Designing a minibinder for a bacterial glyoxalase family protein

The target is a bacterial protein, or possibly one domain of one, from the glyoxalase/bleomycin resistance/extradiol dioxygenase family. The site consists mostly of strands and loops, with many aromatic and other nonpolar side chains.

Target sequence: MSRLNYVELPVRDVAAAQSFYEAAFGWTMTAFGPTYAATLTGDTDVGLQGDPAEATKAPLPVIEVDDLEAALSAVDQAGGTLTRPIFTFPGGRRFQFLDPAATRSPPSNRSRIRRAEQSTPAAQPPGSLS

Starting minibinder, 77 residues: QPVEVVPPSPEGLERILDEDFKRRVLDNPSISRAEALALFTPKMGAALEAMGESPGIPAFFLAKNFLARFDEERARQ

Modelled complex:
Amino acid sequence: MSRLNYVELPVRDVAAAQSFYEAAFGWTMTAFGPTYAATLTGDTDVGLQGDPAEATKAPLPVIEVDDLEAALSAVDQAGGTLTRPIFTFPGGRRFQFLDPAATRSPPSNRSRIRRAEQSTPAAQPPGSLS
Amino acid sequence: QPVEVVPPSPEGLERILDEDFKRRVLDNPSISRAEALALFTPKMGAALEAMGESPGIPAFFLAKNFLARFDEERARQ
């Protein structure tokens, strides 16, 4: 059995994000120092990662599984890329992977693509055509 | 984008929950859930720092596991 039961969101300002989610959705979040906060509902929970050295560029899903070794094998058989094999951390063990659609998207010689479709002359700010 | 995969079993709580803390918090019927979490959080933070760990997924799972343990103790009392 597997469940997506935690998502960690990269944020620039944990206190501001915490205040926003409390105001908009009534979430109660617990702060773990100035750079991290999380809900602790026990169902599906959300973390706010404000440390730039730790934050991912996109939301980080966390999947709970019954058998970690079986999940690792299944991910590998399905074509995932294991970016961190099973390791120990203070709360248990885990591994990290990329799904095959994520690993095929950004080729290294992307200058041709330089996102000609995204492209505008080099001075374009990020998000301009967003 | 990276995906983390975590087993259901909680780990590491016993390294943080010394006997004095258990007696004063888990075995103390006067402590509320919110108070228990507020007492646990700095203890967990110190333990993570001593292990060279940043707050993050480890902090979330430790706190989640602590609250499950607290709730079980209250249900048994």

All structures and binding effects here are computed, not measured, and may be mistaken. Each trial edits the best design so far, beginning with the starting sequence, and only improvements carry forward. Residues belong to the binder unless marked as the target's.

Trial 1, E4->D, shortens a strand residue that touches target V62 and shares a backbone hydrogen bond with target I63. Is binding better, worse or the same?

Prediction: About the same. D4 has no steady contact and the binder shifts, but F61 reaches target N5, perhaps compensating.

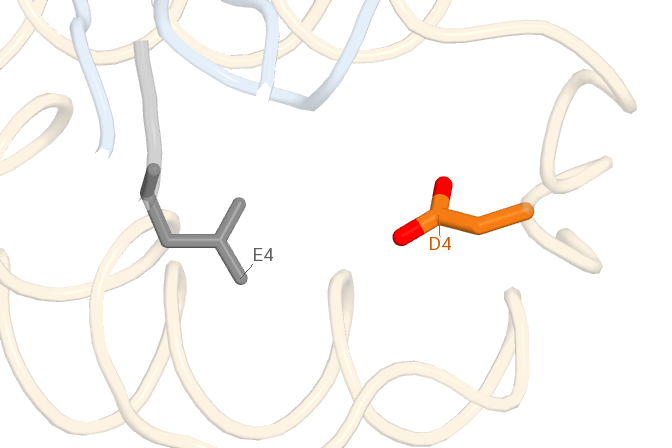
E4->D, with the old binder overlaid on the new pose and no target residue nearby; close-ups show old side chains in gray, new in orange and target residues in blue. In every panel, a dashed line is a polar contact in that particular model; some don't hold up in repeat predictions, and the text doesn't count them.

Trial 2, G12->W, puts a large ring on a loop position with no steady target contact. Is this a stronger binder?

Prediction: No, roughly equivalent. W12 lies against target T88, F89 and P90, so extra contact alone seems insufficient.

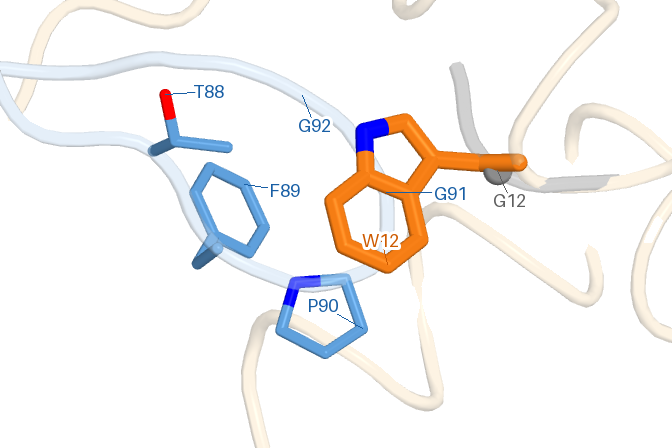
G12->W beside target T88 through G92.

Trial 3, L62->S, replaces a third-helix leucine resting on target P90 and G91. Is that a gain, a loss or neutral?

Prediction: A large loss. Serine only grazes those residues, and T41, E53 and P55 lose contacts too. This target loop probably needs a substantial nonpolar partner.

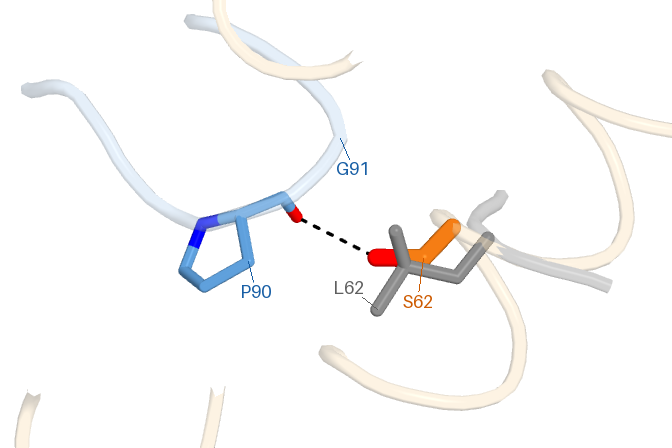
L62->S beside target P90 and G91.

Trial 4, A63->L, enlarges a third-helix residue facing target F32 and L40. Does it fare better, worse or the same?

Prediction: Worse. Leucine meets the same partners, suggesting that alanine already fills the available room.

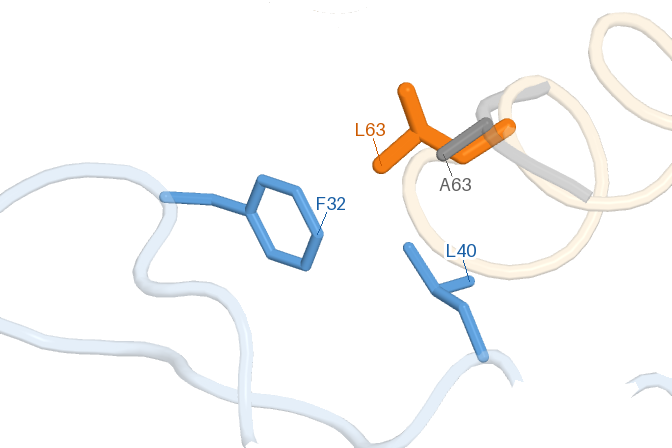
A63->L beside target F32 and L40.

Trial 5, F60->D, removes a third-helix ring nestled against target Y6, L40 and D45. Does binding strengthen?

Prediction: No, it is far weaker. Aspartate touches target Y6 and A38, and K64 gains a salt bridge to target D45. Putting an acid in a largely nonpolar patch, near another acid, is probably costly.

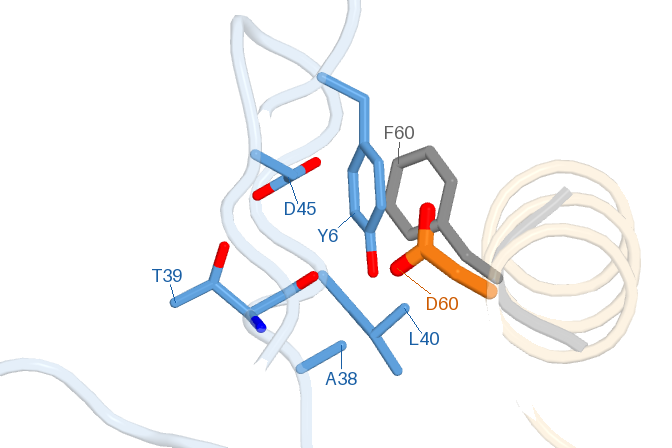
F60->D among target Y6, A38, L40 and D45.

Trial 6, L37->S, shrinks a second-helix residue touching target T30 and L40. Gain, loss or neutral?

Prediction: A loss. Serine holds neither partner, the binder shifts, and T41 and M44 leave target F32. Leucine's nonpolar reach may help seat this helix.

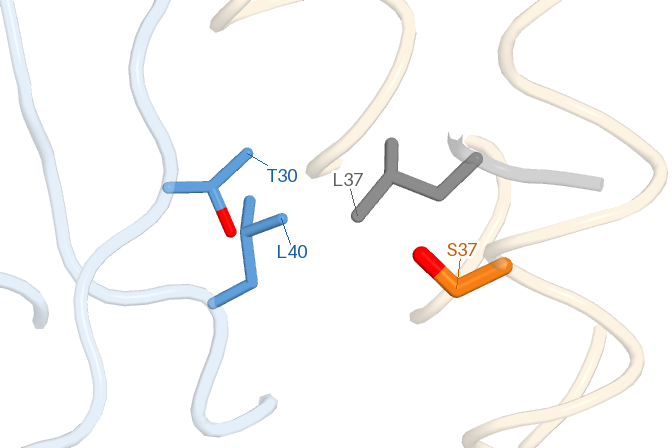
L37->S beside target T30 and L40.

Trial 7, M44->Y, replaces a second-helix methionine lying against target F32. Is the result better, worse or the same?

Prediction: Far worse. Tyrosine finds no steady contact, and the binder docks differently. A rigid ring may not fit where flexible methionine does.

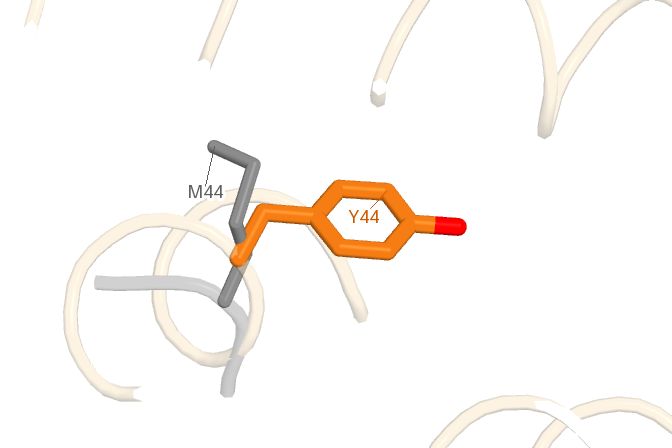
M44->Y, with the old binder overlaid on the new pose and no target residue nearby.

Trial 8, E53->Y, changes a loop glutamate that touches target P90. Is this a stronger binder?

Prediction: Yes, stronger. Y53 keeps that partner, and V6 gains contact with target E64. Aromatic rings stack well on proline, which likely explains the benefit. E53->Y joins the best design so far.

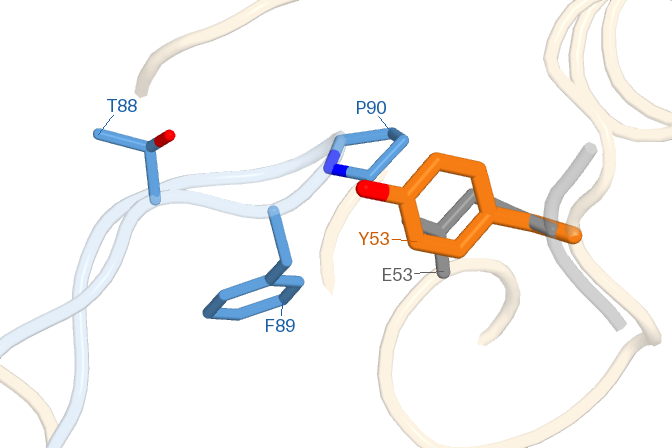
E53->Y beside target T88, F89 and P90.

Trial 9 pairs Q1->L with E4->F. Terminal Q1 touches target A58, while E4 now has backbone bonds to target P61 and I63, a salt bridge to target R94 and a hydrogen bond to target Q96. Gain, loss or neutral?

Prediction: Neutral. L1 meets target L98, and F4 lies among target I63, V65, V75, F95 and F97, bonding to the backbone of target F95. Nonpolar contacts may offset the lost polar ones.

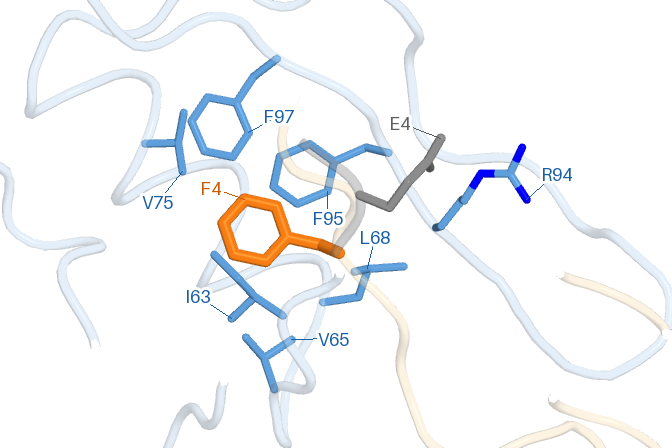
E4->F among target I63, V65, V75, F95 and F97.

Trial 10, F60->V, puts a smaller nonpolar residue where the ring meets target Y6, L40 and D45. Is it better than the best design so far, worse or the same?

Prediction: Worse. Valine touches target Y6, F32, Y36 and A38 but misses target L40 and D45. As with aspartate, losing the broad ring probably hurts.

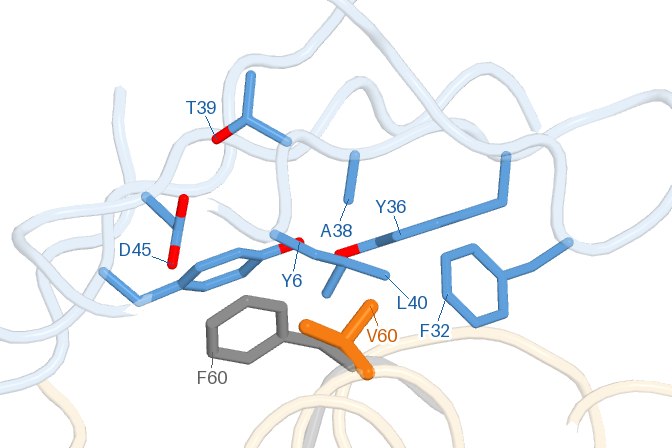
F60->V among target Y6, F32, Y36 and A38.

Trial 11 combines M44->Q, at the contact with target F32, and F60->V, again removing the ring from target Y6, L40 and D45. Does binding strengthen?

Prediction: No, it weakens. Q44 only brushes target F32, and V60 has the same partners as in trial 10. Valine alone already does worse, so glutamine's share is unclear.

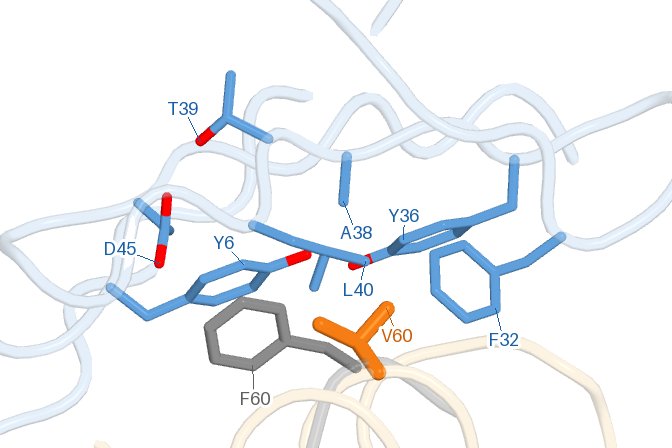
F60->V in the paired variant, among target Y6, F32, Y36 and A38.

Trial 12, V3->L, lengthens a strand residue that touches target P61, I63 and F97 and bonds to the last one's backbone. Gain, loss or neutral?

Prediction: Neutral. Leucine only skims target I63, and V6 and P8 lose contacts as well. The contacts do not explain this tolerance.

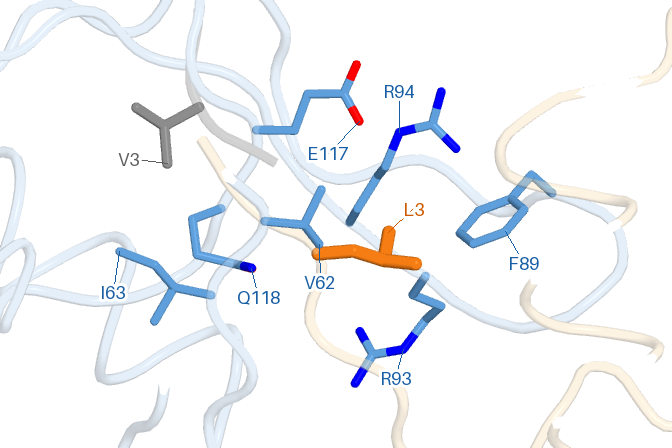
V3->L, with the old binder overlaid on the new pose, near target V62, I63 and R94.

Trial 13, M44->F, swaps the methionine against target F32 for a purely nonpolar ring. Better, worse or the same?

Prediction: Worse. F44 makes no lasting target contact. Since tyrosine also does poorly, ring shape is a likely problem.

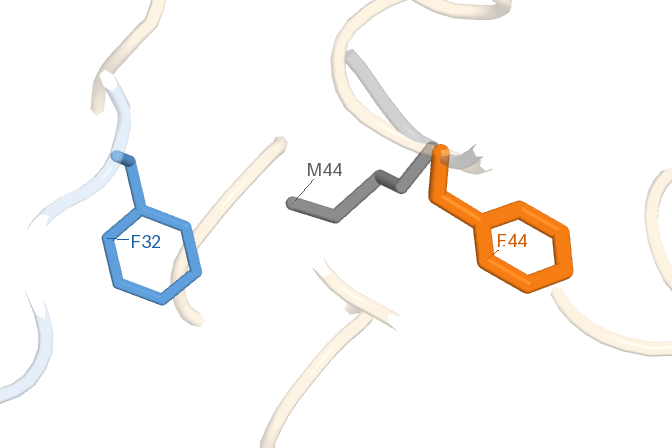
M44->F beside target F32.

Trial 14 makes A59->L and L62->K in the third helix, where A59 touches target F32 and L62 covers target P90 and G91. Is this a stronger binder?

Prediction: No, far weaker. L59 still meets target F32, but M44 no longer does. K62 touches target P90 and hydrogen bonds to its backbone. Crowding at 59, charge at 62 or both could be responsible.

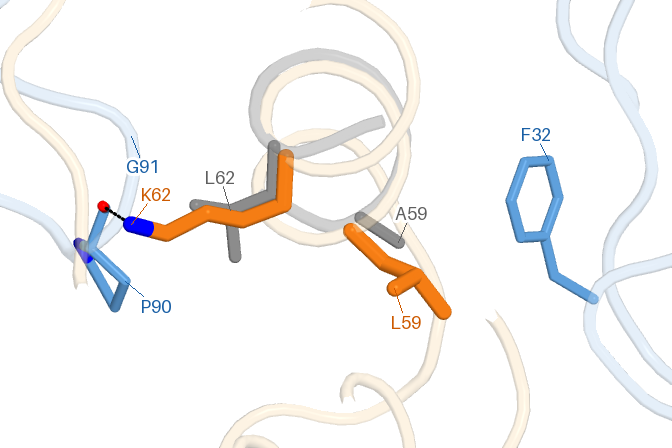
A59->L and L62->K beside target F32, P90 and G91.

Trial 15, M44->I, replaces the methionine on target F32 with a branched chain. Gain, loss or neutral?

Prediction: Neutral. Isoleucine keeps the contact that both rings lose, suggesting that a medium aliphatic side chain suits this space.

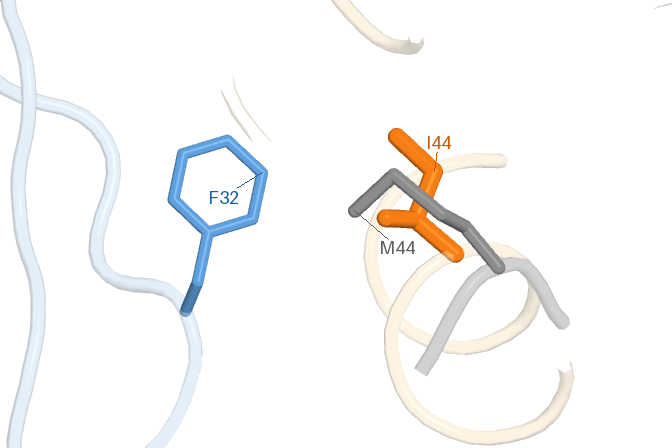
M44->I beside target F32.

Trial 16 pairs V3->E with K64->W. V3 sits against target P61, I63 and F97, while third-helix K64 lightly touches target N5, L40 and G42. Is binding better, worse or the same?

Prediction: Far worse. E3 has no steady partner, W64 meets target G42, and the binder shifts, with E4 losing part of its strand pairing. Charge at a nonpolar patch is a plausible cause, though neither edit is tested alone.

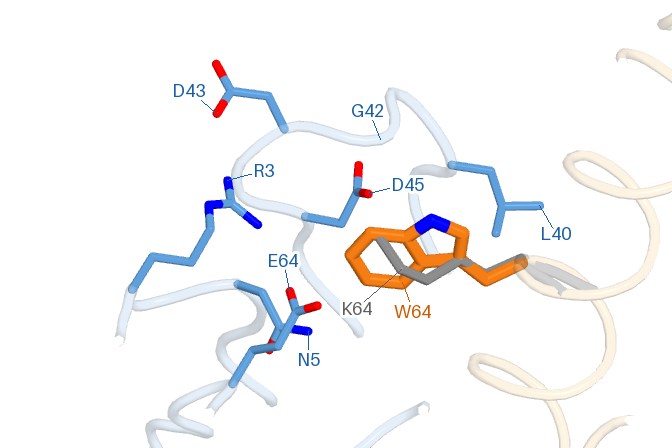
K64->W near target N5, L40, G42 and D45.

Trial 17 combines E4->I, at the salt bridge to target R94 and hydrogen bond to target Q96, with A59->L, facing target F32. Does binding strengthen?

Prediction: No, it weakens. I4 keeps the backbone pairing but loses both side-chain bonds. L59 stays on target F32, while I57 leaves target F89. Either the lost bonds or the added bulk could matter.

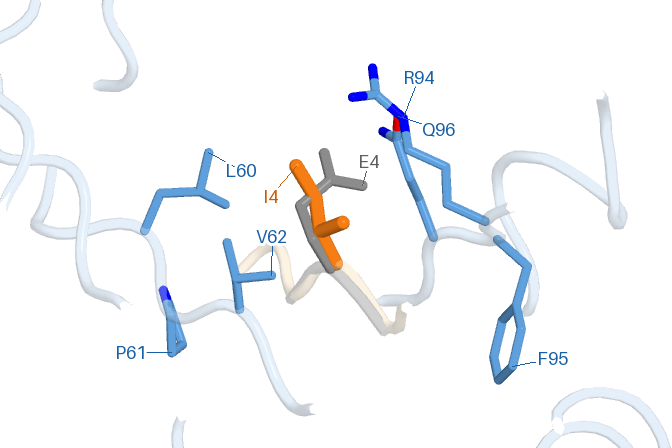
E4->I among target L60, V62, R94 and Q96.

Trial 18, S54->E, alters a loop serine that grazes target D51 and E54. Gain, loss or neutral?

Prediction: A loss. The new glutamate has no steady contact, and E4 lets go of target Q96. Repulsion from the two target acids may contribute.

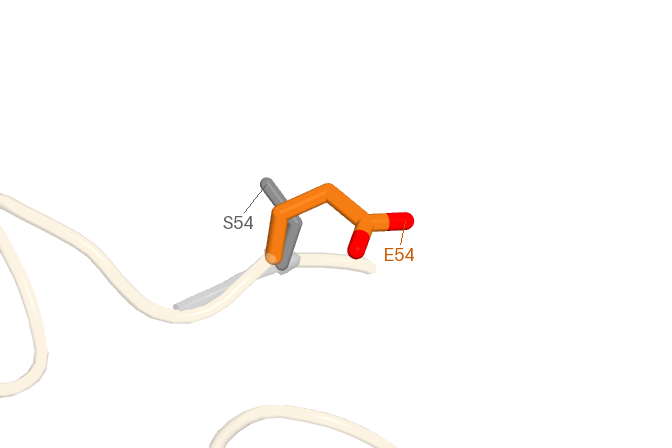
S54->E, with the old binder overlaid on the new pose and no target residue nearby.

Trial 19 pairs V3->Y with I57->A. V3 touches target P61, I63 and F97, and third-helix I57 touches target F89 and R94. Better, worse or the same?

Prediction: Better. Y3 keeps valine's contacts and adds target D99, which also gains a backbone bond with Q1. A57 meets target Y36, while L37 leaves target T30, and T41 and M44 leave target F32. Longer strand pairing or a reseated helix may help, but the edits cannot be credited separately. Both carry forward.

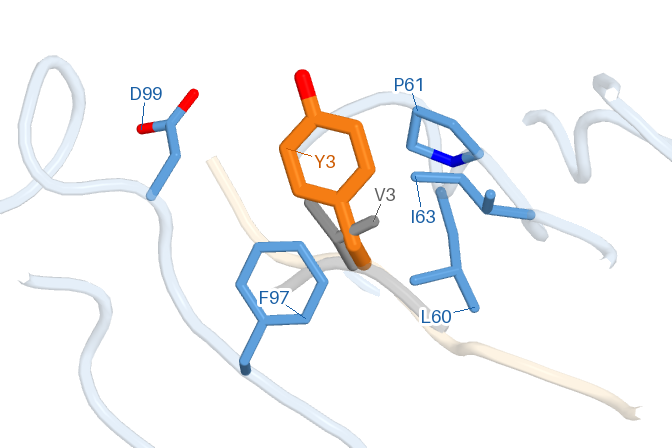
V3->Y among target P61, I63, F97 and D99.

The overall best design carries V3->Y, E53->Y and I57->A. It is predicted to bind far better than the start, with a confidently modelled interface.

Final sequence: QPYEVVPPSPEGLERILDEDFKRRVLDNPSISRAEALALFTPKMGAALEAMGYSPGAPAFFLAKNFLARFDEERARQ

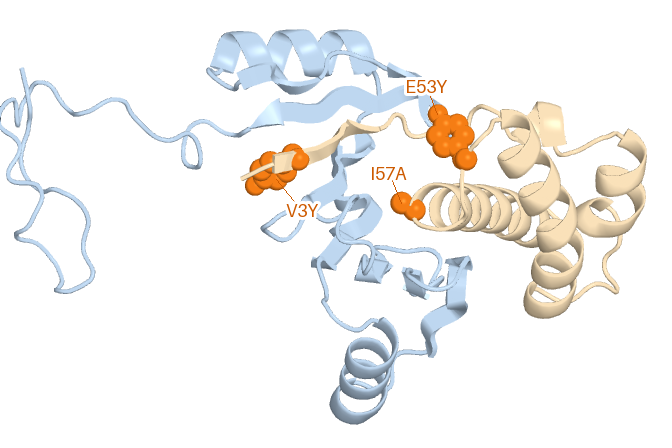
The final complex, with the target pale blue, the binder pale orange and the side chains from V3->Y, E53->Y and I57->A as orange spheres.

The predictions favor a binder that holds three areas. In the first, residues 3 to 6 pair their backbone with target strands around I63 and F95. Position 3 suits valine, leucine or, alongside A57, tyrosine, whereas an acid is suspect. Position 4 tolerates some change, though glutamate offers bonds to target R94 and Q96.

In the second, the loop around target P90 favors aromatic Y53 and nonpolar L62. Serine at 62 and glutamate at nearby 54 are best avoided.

In the third, the patch around target Y6, F32 and L40 favors a broad ring at 60, with small alanine at 63 and possibly 59. It also favors leucine over serine at 37, and methionine or isoleucine over rings at 44, although neither position keeps a steady target contact in the final model.